# Substitutions in a nanobody designed against YgiN

The target was the quinol monooxygenase YgiN from *Chitinophaga skermanii*.

Target sequence: MKRIPSLFAILPLCLAACTAKPTKDAPPPQKVRLAKIIVDSTQLDAYKSFLQEEIEASINKEPGVITLYAVFEKEQPTHLTILEIYATEADYQAHVKTPHFLKYKNGTQNMVQHLELVEVDPLVPGLIKK

Starting nanobody, numbered sequentially like the target: QVQLVETGGGLVQAGGSLRLSCATSGFTFKNYELGWYRQAPGKERELVASIYNEVDIFYADSVKGRFTISRDNAKNTISLEMNSLKPDDTAVYYCNIGAFFRKKGENWGQGTQVTVSS

All structures and binding effects described here were predicted by computation, not measured.

## Asp56Gly/Phe100Met

In the nanobody, Asp56 of CDR2 formed a salt bridge with target Lys105, and Phe100 of CDR3 rested against target His114. The mutant was predicted to bind less well than the running best, then the starting design. Gly56 made no stable contact, and Met100 only grazed target Gln113. Losing the charge pair may have been costly, but the two substitutions could not be separated.

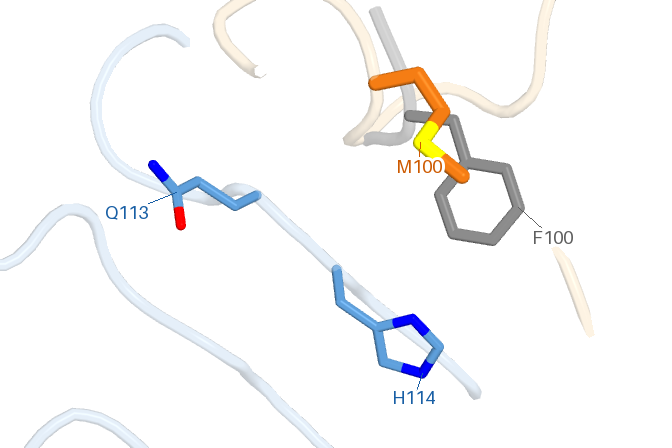
Phe100Met near target Gln113 and His114, with the old side chain in gray, the new one in orange and target residues in blue. Throughout, dashed lines are the polar contacts of just the one model drawn; the text follows the consensus of the predictions, so the two can differ.

## Asn53His

Asn53 of CDR2 hydrogen-bonded to Tyr92 on a target helix. The binder bearing Asn53His fell far short of the running best in the predictions. It could not be placed reliably on the target. The bulkier imidazole may not fit where the small amide met the tyrosine.

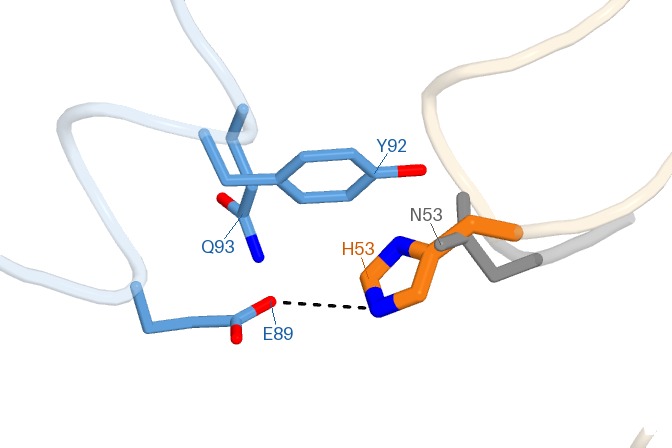
Asn53His with target Glu89, Tyr92 and Gln93.

## Tyr52Asp/Arg102Gly

Tyr52 of CDR2 lay against target Leu117, while Arg102 of CDR3 touched and hydrogen-bonded to target Asn110. The computed outcome was a large loss of binding. No dependable binding mode emerged. Removing an aromatic cover from the leucine and removing the arginine side chain could each have contributed.

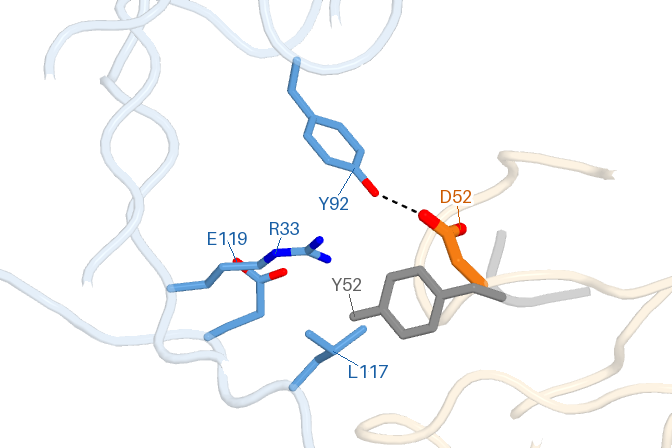
Tyr52Asp with target Arg33, Tyr92, Leu117 and Glu119.

## Ala99Glu/Arg102Gln

Ala99 of CDR3 sat against target strand residues His114 and Leu115, and Arg102 reached target Asn110. Compared with the running best, the pair was predicted to reduce affinity. Glu99 merely brushed target Gln109, and Gln102 found no lasting partner. Glutamate may be too large and polar for the alanine's place, and glutamine too short to replace arginine.

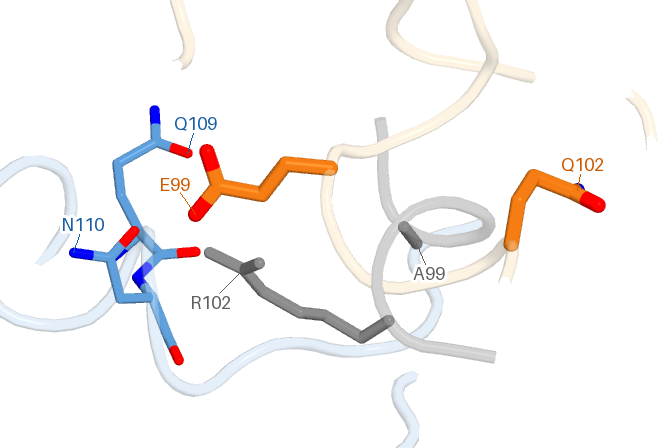
Ala99Glu/Arg102Gln with target Gln109 and Asn110, the old binder superimposed on the new pose.

## Tyr52Arg/Val55His

Tyr52 covered target Leu117, and Val55 of CDR2 leaned on target Gln93, Val96 and Lys97. This mutant's modelled binding was far weaker than that of the running best. Arg52 still touched Leu117 but brought positive charge close to target Arg33 and Lys105. His55 hydrogen-bonded to Gln93 but gave up Val96 and Lys97. Elsewhere, binder Asn31 gained packing against target Glu116, and Arg102 lost its hydrogen bond to Asn110. Charge repulsion and reduced helix packing were both plausible causes.

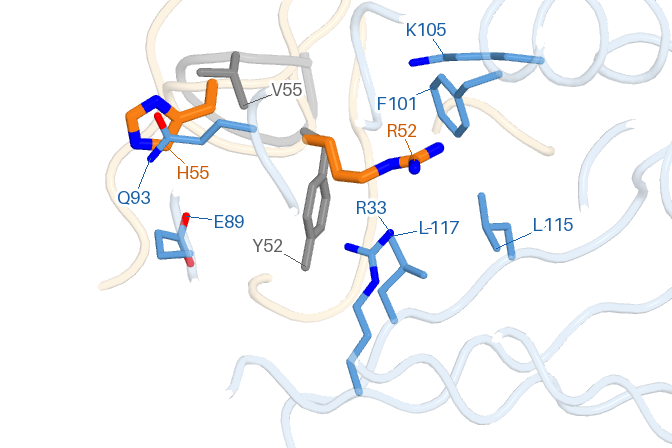
Tyr52Arg/Val55His with target residues including Arg33, Gln93, Lys105 and Leu117.

## Asn31Tyr/Tyr52Phe

Asn31 of CDR1 hydrogen-bonded to target Glu116 and met target Leu117 through both packing and a backbone-to-backbone hydrogen bond. Tyr52 also touched Leu117. The binder bearing both substitutions was predicted to underperform the running best. Tyr31 kept the backbone bond and lay against target Glu116 and Val118, but without the side-chain hydrogen bond, and Phe52 stayed on Leu117. Binder Tyr32 lost contact with target Leu115, and the Arg102 bond to Asn110 disappeared. The added packing apparently did not make up for these losses.

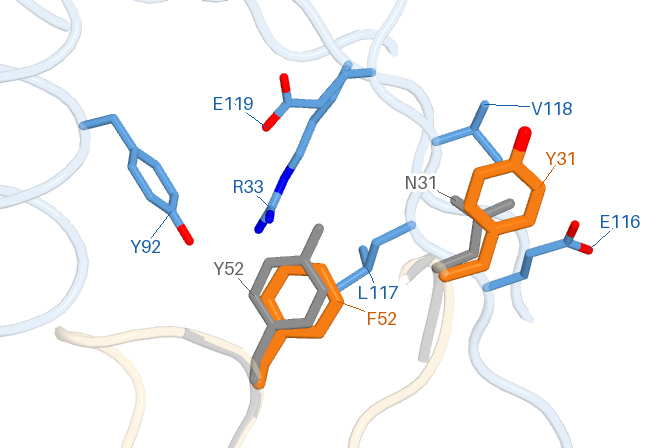
Asn31Tyr/Tyr52Phe with target Arg33, Tyr92 and Glu116 through Glu119.

## Asn31Gly

Here Asn31, the binder's link to target Glu116 and Leu117, was replaced alone. The predicted outcome was a large loss of binding. The position of the nanobody on the target became uncertain. Glycine can still form backbone hydrogen bonds, so the missing side chain or a more flexible loop was probably responsible.

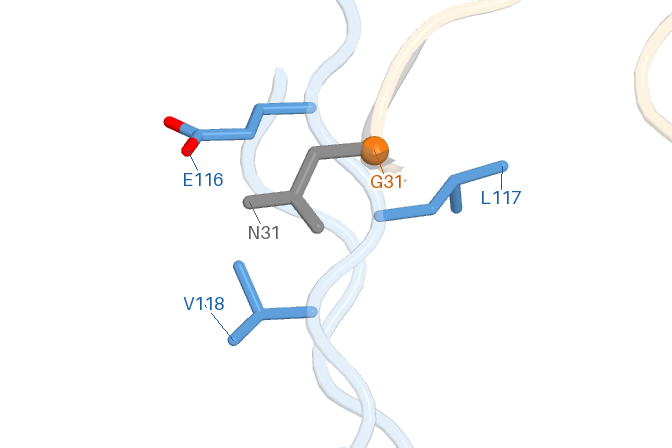
Asn31Gly with target Glu116, Leu117 and Val118, the mutant superimposed on the earlier design's pose.

## Tyr32Trp

Tyr32 of CDR1 lay along the target strand at His114, Leu115 and Glu116. Relative to the running best, Tyr32Trp was predicted to reduce affinity sharply. Modelling gave no trustworthy complex. Aromatic character alone was evidently insufficient, perhaps because the larger indole suited this surface or the surrounding loop poorly.

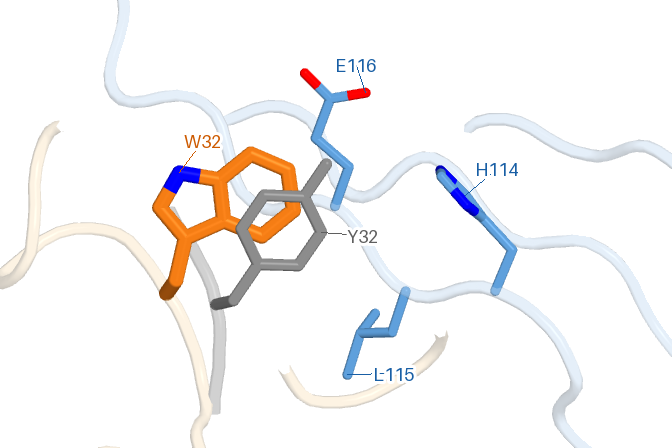
Tyr32Trp with target His114, Leu115 and Glu116.

## Asn31Gly/Tyr32Lys

Together, binder Asn31 and Tyr32 spanned the target strand from His114 to Leu117. The double mutant's predicted binding lagged far behind the running best. It had no well-defined placement. Since Asn31Gly alone had behaved similarly, the result said little about lysine at position 32.

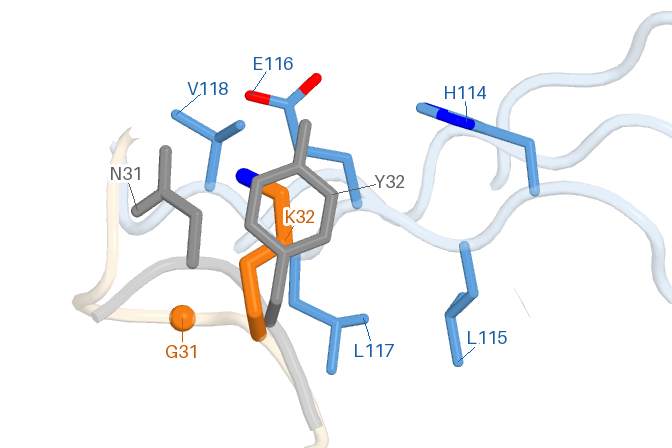
Asn31Gly/Tyr32Lys with target His114 through Val118, the mutant superimposed on the earlier design's pose.

## Tyr32Ser/Tyr52Ile

Binder Tyr32 contacted target His114 through Glu116, and Tyr52 contacted the adjacent Leu117. The binder bearing both substitutions performed far worse than the running best in the computation. Its docking was again unresolved. Smaller side chains probably left the strand poorly covered, although neither substitution could be blamed individually.

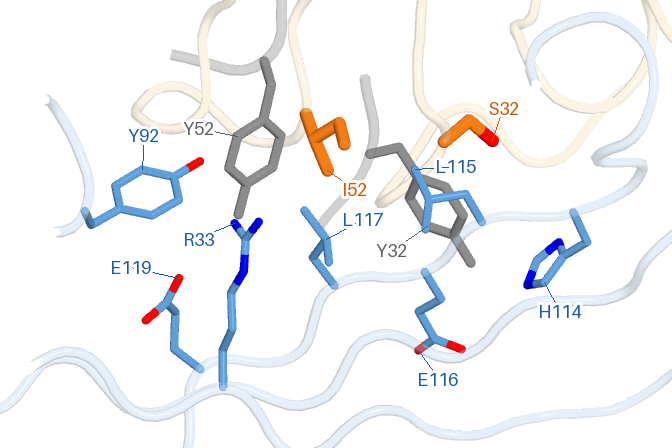
Tyr32Ser/Tyr52Ile with target Arg33, Tyr92, His114 through Leu117, and Glu119.

## Asp56Glu

Binder Asp56 was paired with Lys105 on a target helix. The predicted outcome of Asp56Glu was a gain in binding, and this mutant became the running best. Glu56 formed a salt bridge with target Arg33 instead, hydrogen-bonded to target Tyr92 and packed against target Val96. Binder Tyr52 gained a hydrogen bond to target Glu119 and Val55 gained contact with Tyr92, while Arg102 lost its bond to Asn110. The extra methylene probably let the carboxylate reach a site where it could engage both strand and helix.

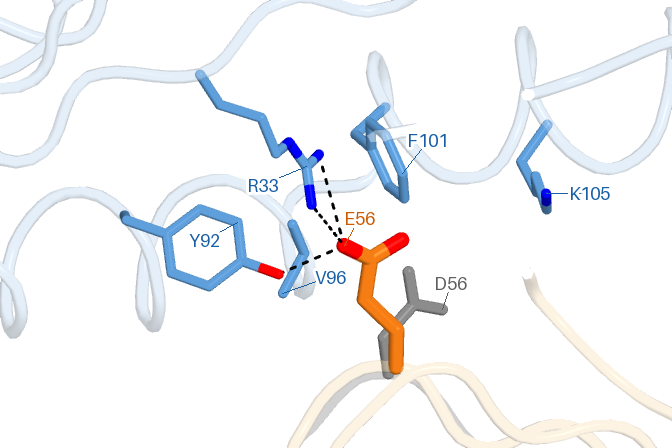
Asp56Glu with target Arg33, Tyr92, Val96, Phe101 and Lys105.

## Phe58Lys/Phe100Asn

In the Glu56 design, Phe58 of CDR2 rested on target Lys105, and Phe100 only skimmed target Gln113 and His114. Compared with the running best, the pair was predicted to enhance affinity, and both substitutions were carried forward with Glu56. Lys58 hydrogen-bonded to target Asn106 and Gln109, Asn100 made no persistent contact, and binder Asn31 regained packing against target Leu117. A long, flexible hydrogen-bond donor plausibly suited the helix's exposed amides, though this mutant did not isolate its contribution.

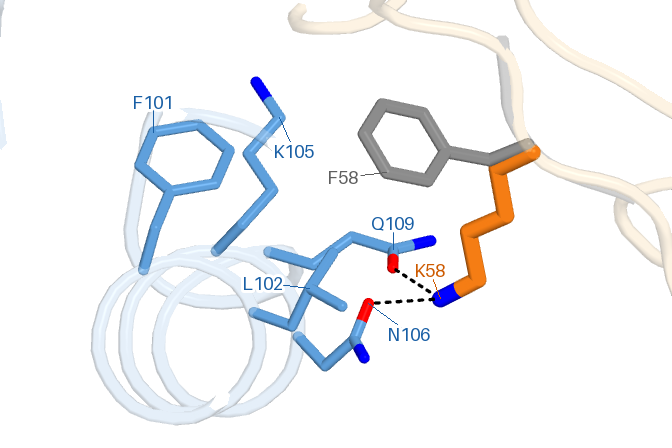
Phe58Lys with target Phe101, Leu102, Lys105, Asn106 and Gln109.

## Tyr32Trp/Asn53Asp

Binder Tyr32 still lay along target His114 through Glu116, and Asn53 hydrogen-bonded to target Tyr92. The mutant was predicted to bind far less well than the running best. Trp32 touched the same strand residues, and Asp53 kept the hydrogen bond while also packing against Tyr92. Arg102 gained a bond to the backbone of target Asn110, and Asn31 lost packing against Glu116. These contacts did not explain so large a drop, although Tyr32Trp had also fared badly alone.

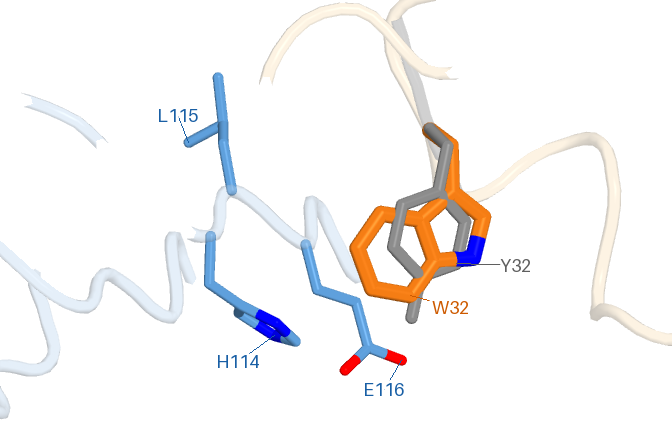
Tyr32Trp with target His114, Leu115 and Glu116.

## Val55Gly

Binder Val55 nestled against target helix residues Tyr92, Gln93 and Val96. The binder bearing Val55Gly underperformed the running best in the predictions. Gly55 made only glancing contact with target Gln93, Val96 and Lys97. The branched nonpolar side chain had probably supplied useful packing that a bare backbone could not.

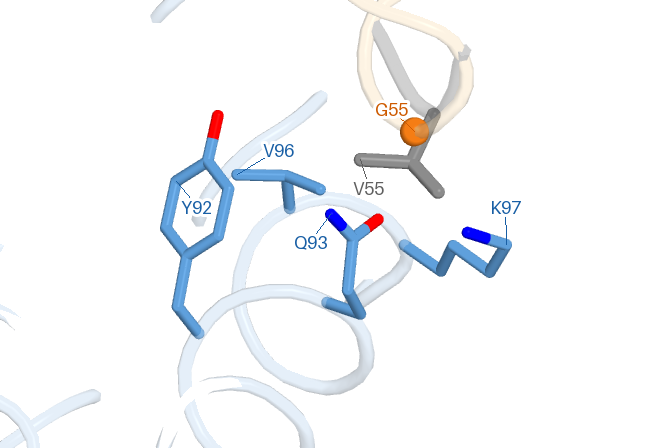
Val55Gly with target Tyr92, Gln93, Val96 and Lys97.

## Val55Gly/Lys58Phe

Val55 contacted target Tyr92, Gln93 and Val96, while Lys58 hydrogen-bonded to target Asn106 and Gln109. The modelled outcome was a large loss of binding. Gly55 again scarcely met the helix, and Phe58 lay against target Phe101, Leu102 and Lys105 without the hydrogen bonds. Binder Asn31 also lost packing against Glu116 and Leu117. The drop exceeded that of Val55Gly alone, suggesting that polar bonding served position 58 better than aromatic packing.

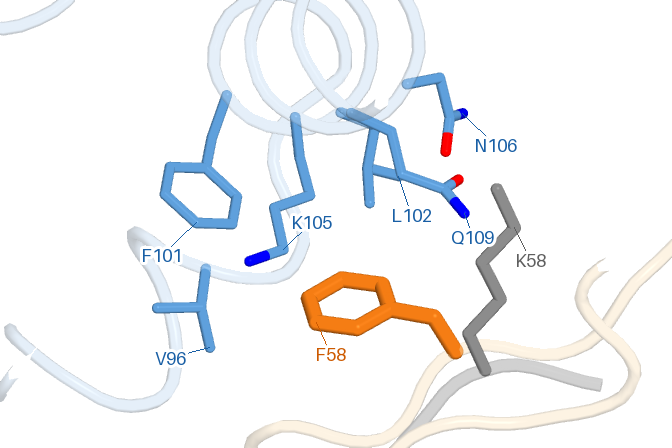
Lys58Phe with target residues including Phe101, Leu102, Lys105, Asn106 and Gln109.

## Asn31Arg/Tyr32Phe

Binder Asn31 bonded to target Glu116 and the Leu117 backbone, and Tyr32 covered target His114 through Glu116. The pair was predicted to leave affinity about level with the running best and was not carried forward. Arg31 formed a salt bridge with Glu116, packed against it and target Val118, and kept the backbone bond. Phe32 retained the tyrosine's contacts, and binder Ala99 gained contact with target Gln113. The salt bridge may have stood in for the asparagine's hydrogen bond.

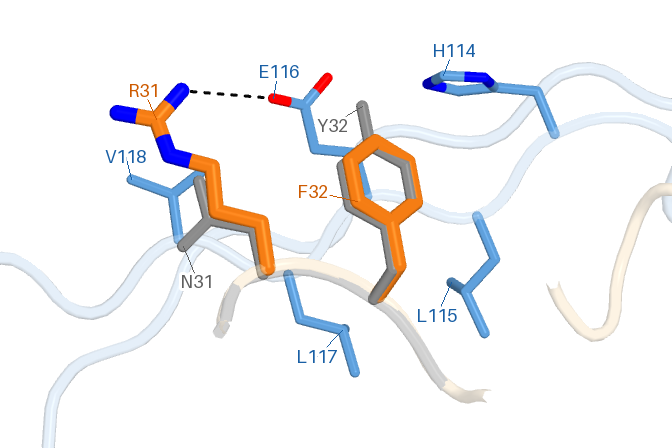
Asn31Arg/Tyr32Phe with target His114 through Val118.

## Asn31Met

Asn31 hydrogen-bonded to target Glu116 and the Leu117 backbone, and packed against both residues. The Asn31Met mutant's predicted binding was far below that of the running best. No credible arrangement of the complex was found. Methionine has bulk but cannot donate a side-chain hydrogen bond, supporting the inference that position 31 needed a polar interaction with Glu116.

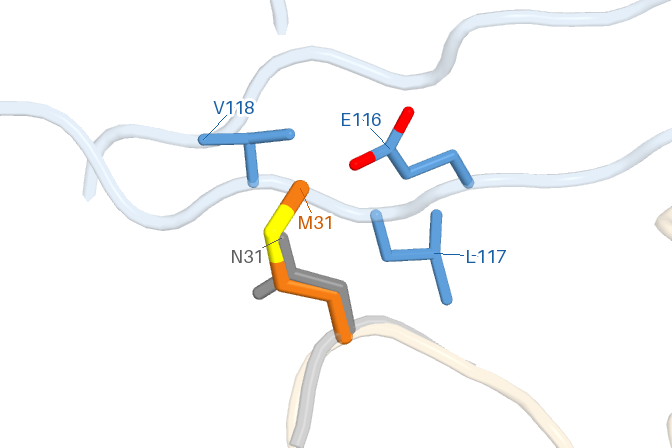
Asn31Met with target Glu116, Leu117 and Val118, the mutant superimposed on the earlier design's pose.

## Tyr32Phe

This substitution removed only the hydroxyl from the binder ring lying on target His114, Leu115 and Glu116. The binder bearing Tyr32Phe was predicted to perform like the running best, which was retained. Phe32 touched the same residues, suggesting that the six-membered ring mattered and the hydroxyl was dispensable.

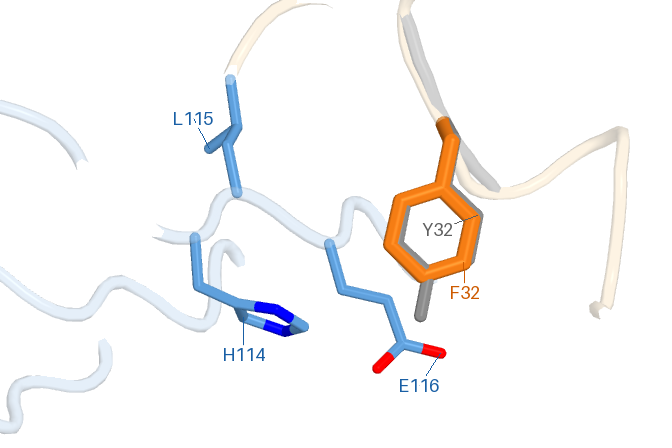
Tyr32Phe with target His114, Leu115 and Glu116.

## Final design and what the target favors

The best design overall carried Asp56Glu/Phe58Lys/Phe100Asn. It was predicted to bind far better than the starting nanobody, with a confidently modelled interface.

Final sequence: QVQLVETGGGLVQAGGSLRLSCATSGFTFKNYELGWYRQAPGKERELVASIYNEVEIKYADSVKGRFTISRDNAKNTISLEMNSLKPDDTAVYYCNIGANFRKKGENWGQGTQVTVSS

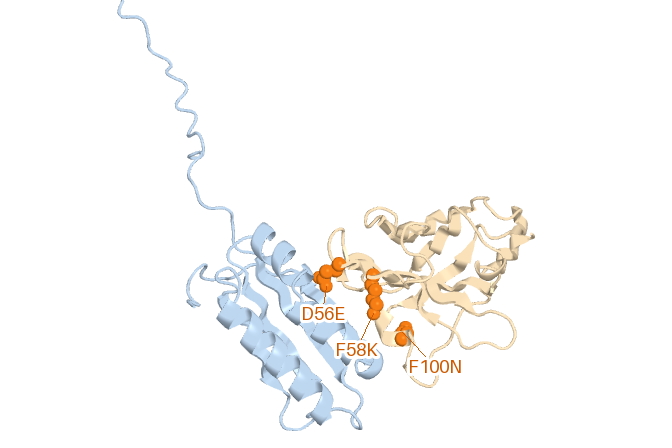
The whole final complex, with the target in pale blue, the binder in pale orange and side chains that differ from the start as orange spheres.

Along the target strand from His114 to Leu117, the predictions favored a binder side chain at position 31 that bonds to Glu116, together with backbone pairing to Leu117. Asparagine served, as did arginine alongside Phe32, whereas glycine and methionine were strongly disfavored. Position 32 took tyrosine or phenylalanine, but not tryptophan. The predictions also favored keeping Tyr52 on Leu117, a small Ala99 against His114 and Arg102 near Asn110, although these were only changed in pairs. Position 100 needed no stable target contact.

Across the target helices, the predictions favored a compact Asn53 bonded to Tyr92, a nonpolar Val55 against Tyr92, Gln93 and Val96, a glutamate at position 56 long enough to reach Arg33 and Tyr92, and Lys58 donating hydrogen bonds to Asn106 and Gln109. Binder Glu33, never varied, paired with target Lys105 in both the starting and final models. The results argued against histidine at position 53, glycine at position 55 and, less certainly, positive charge at position 52 beside target Arg33 and Lys105.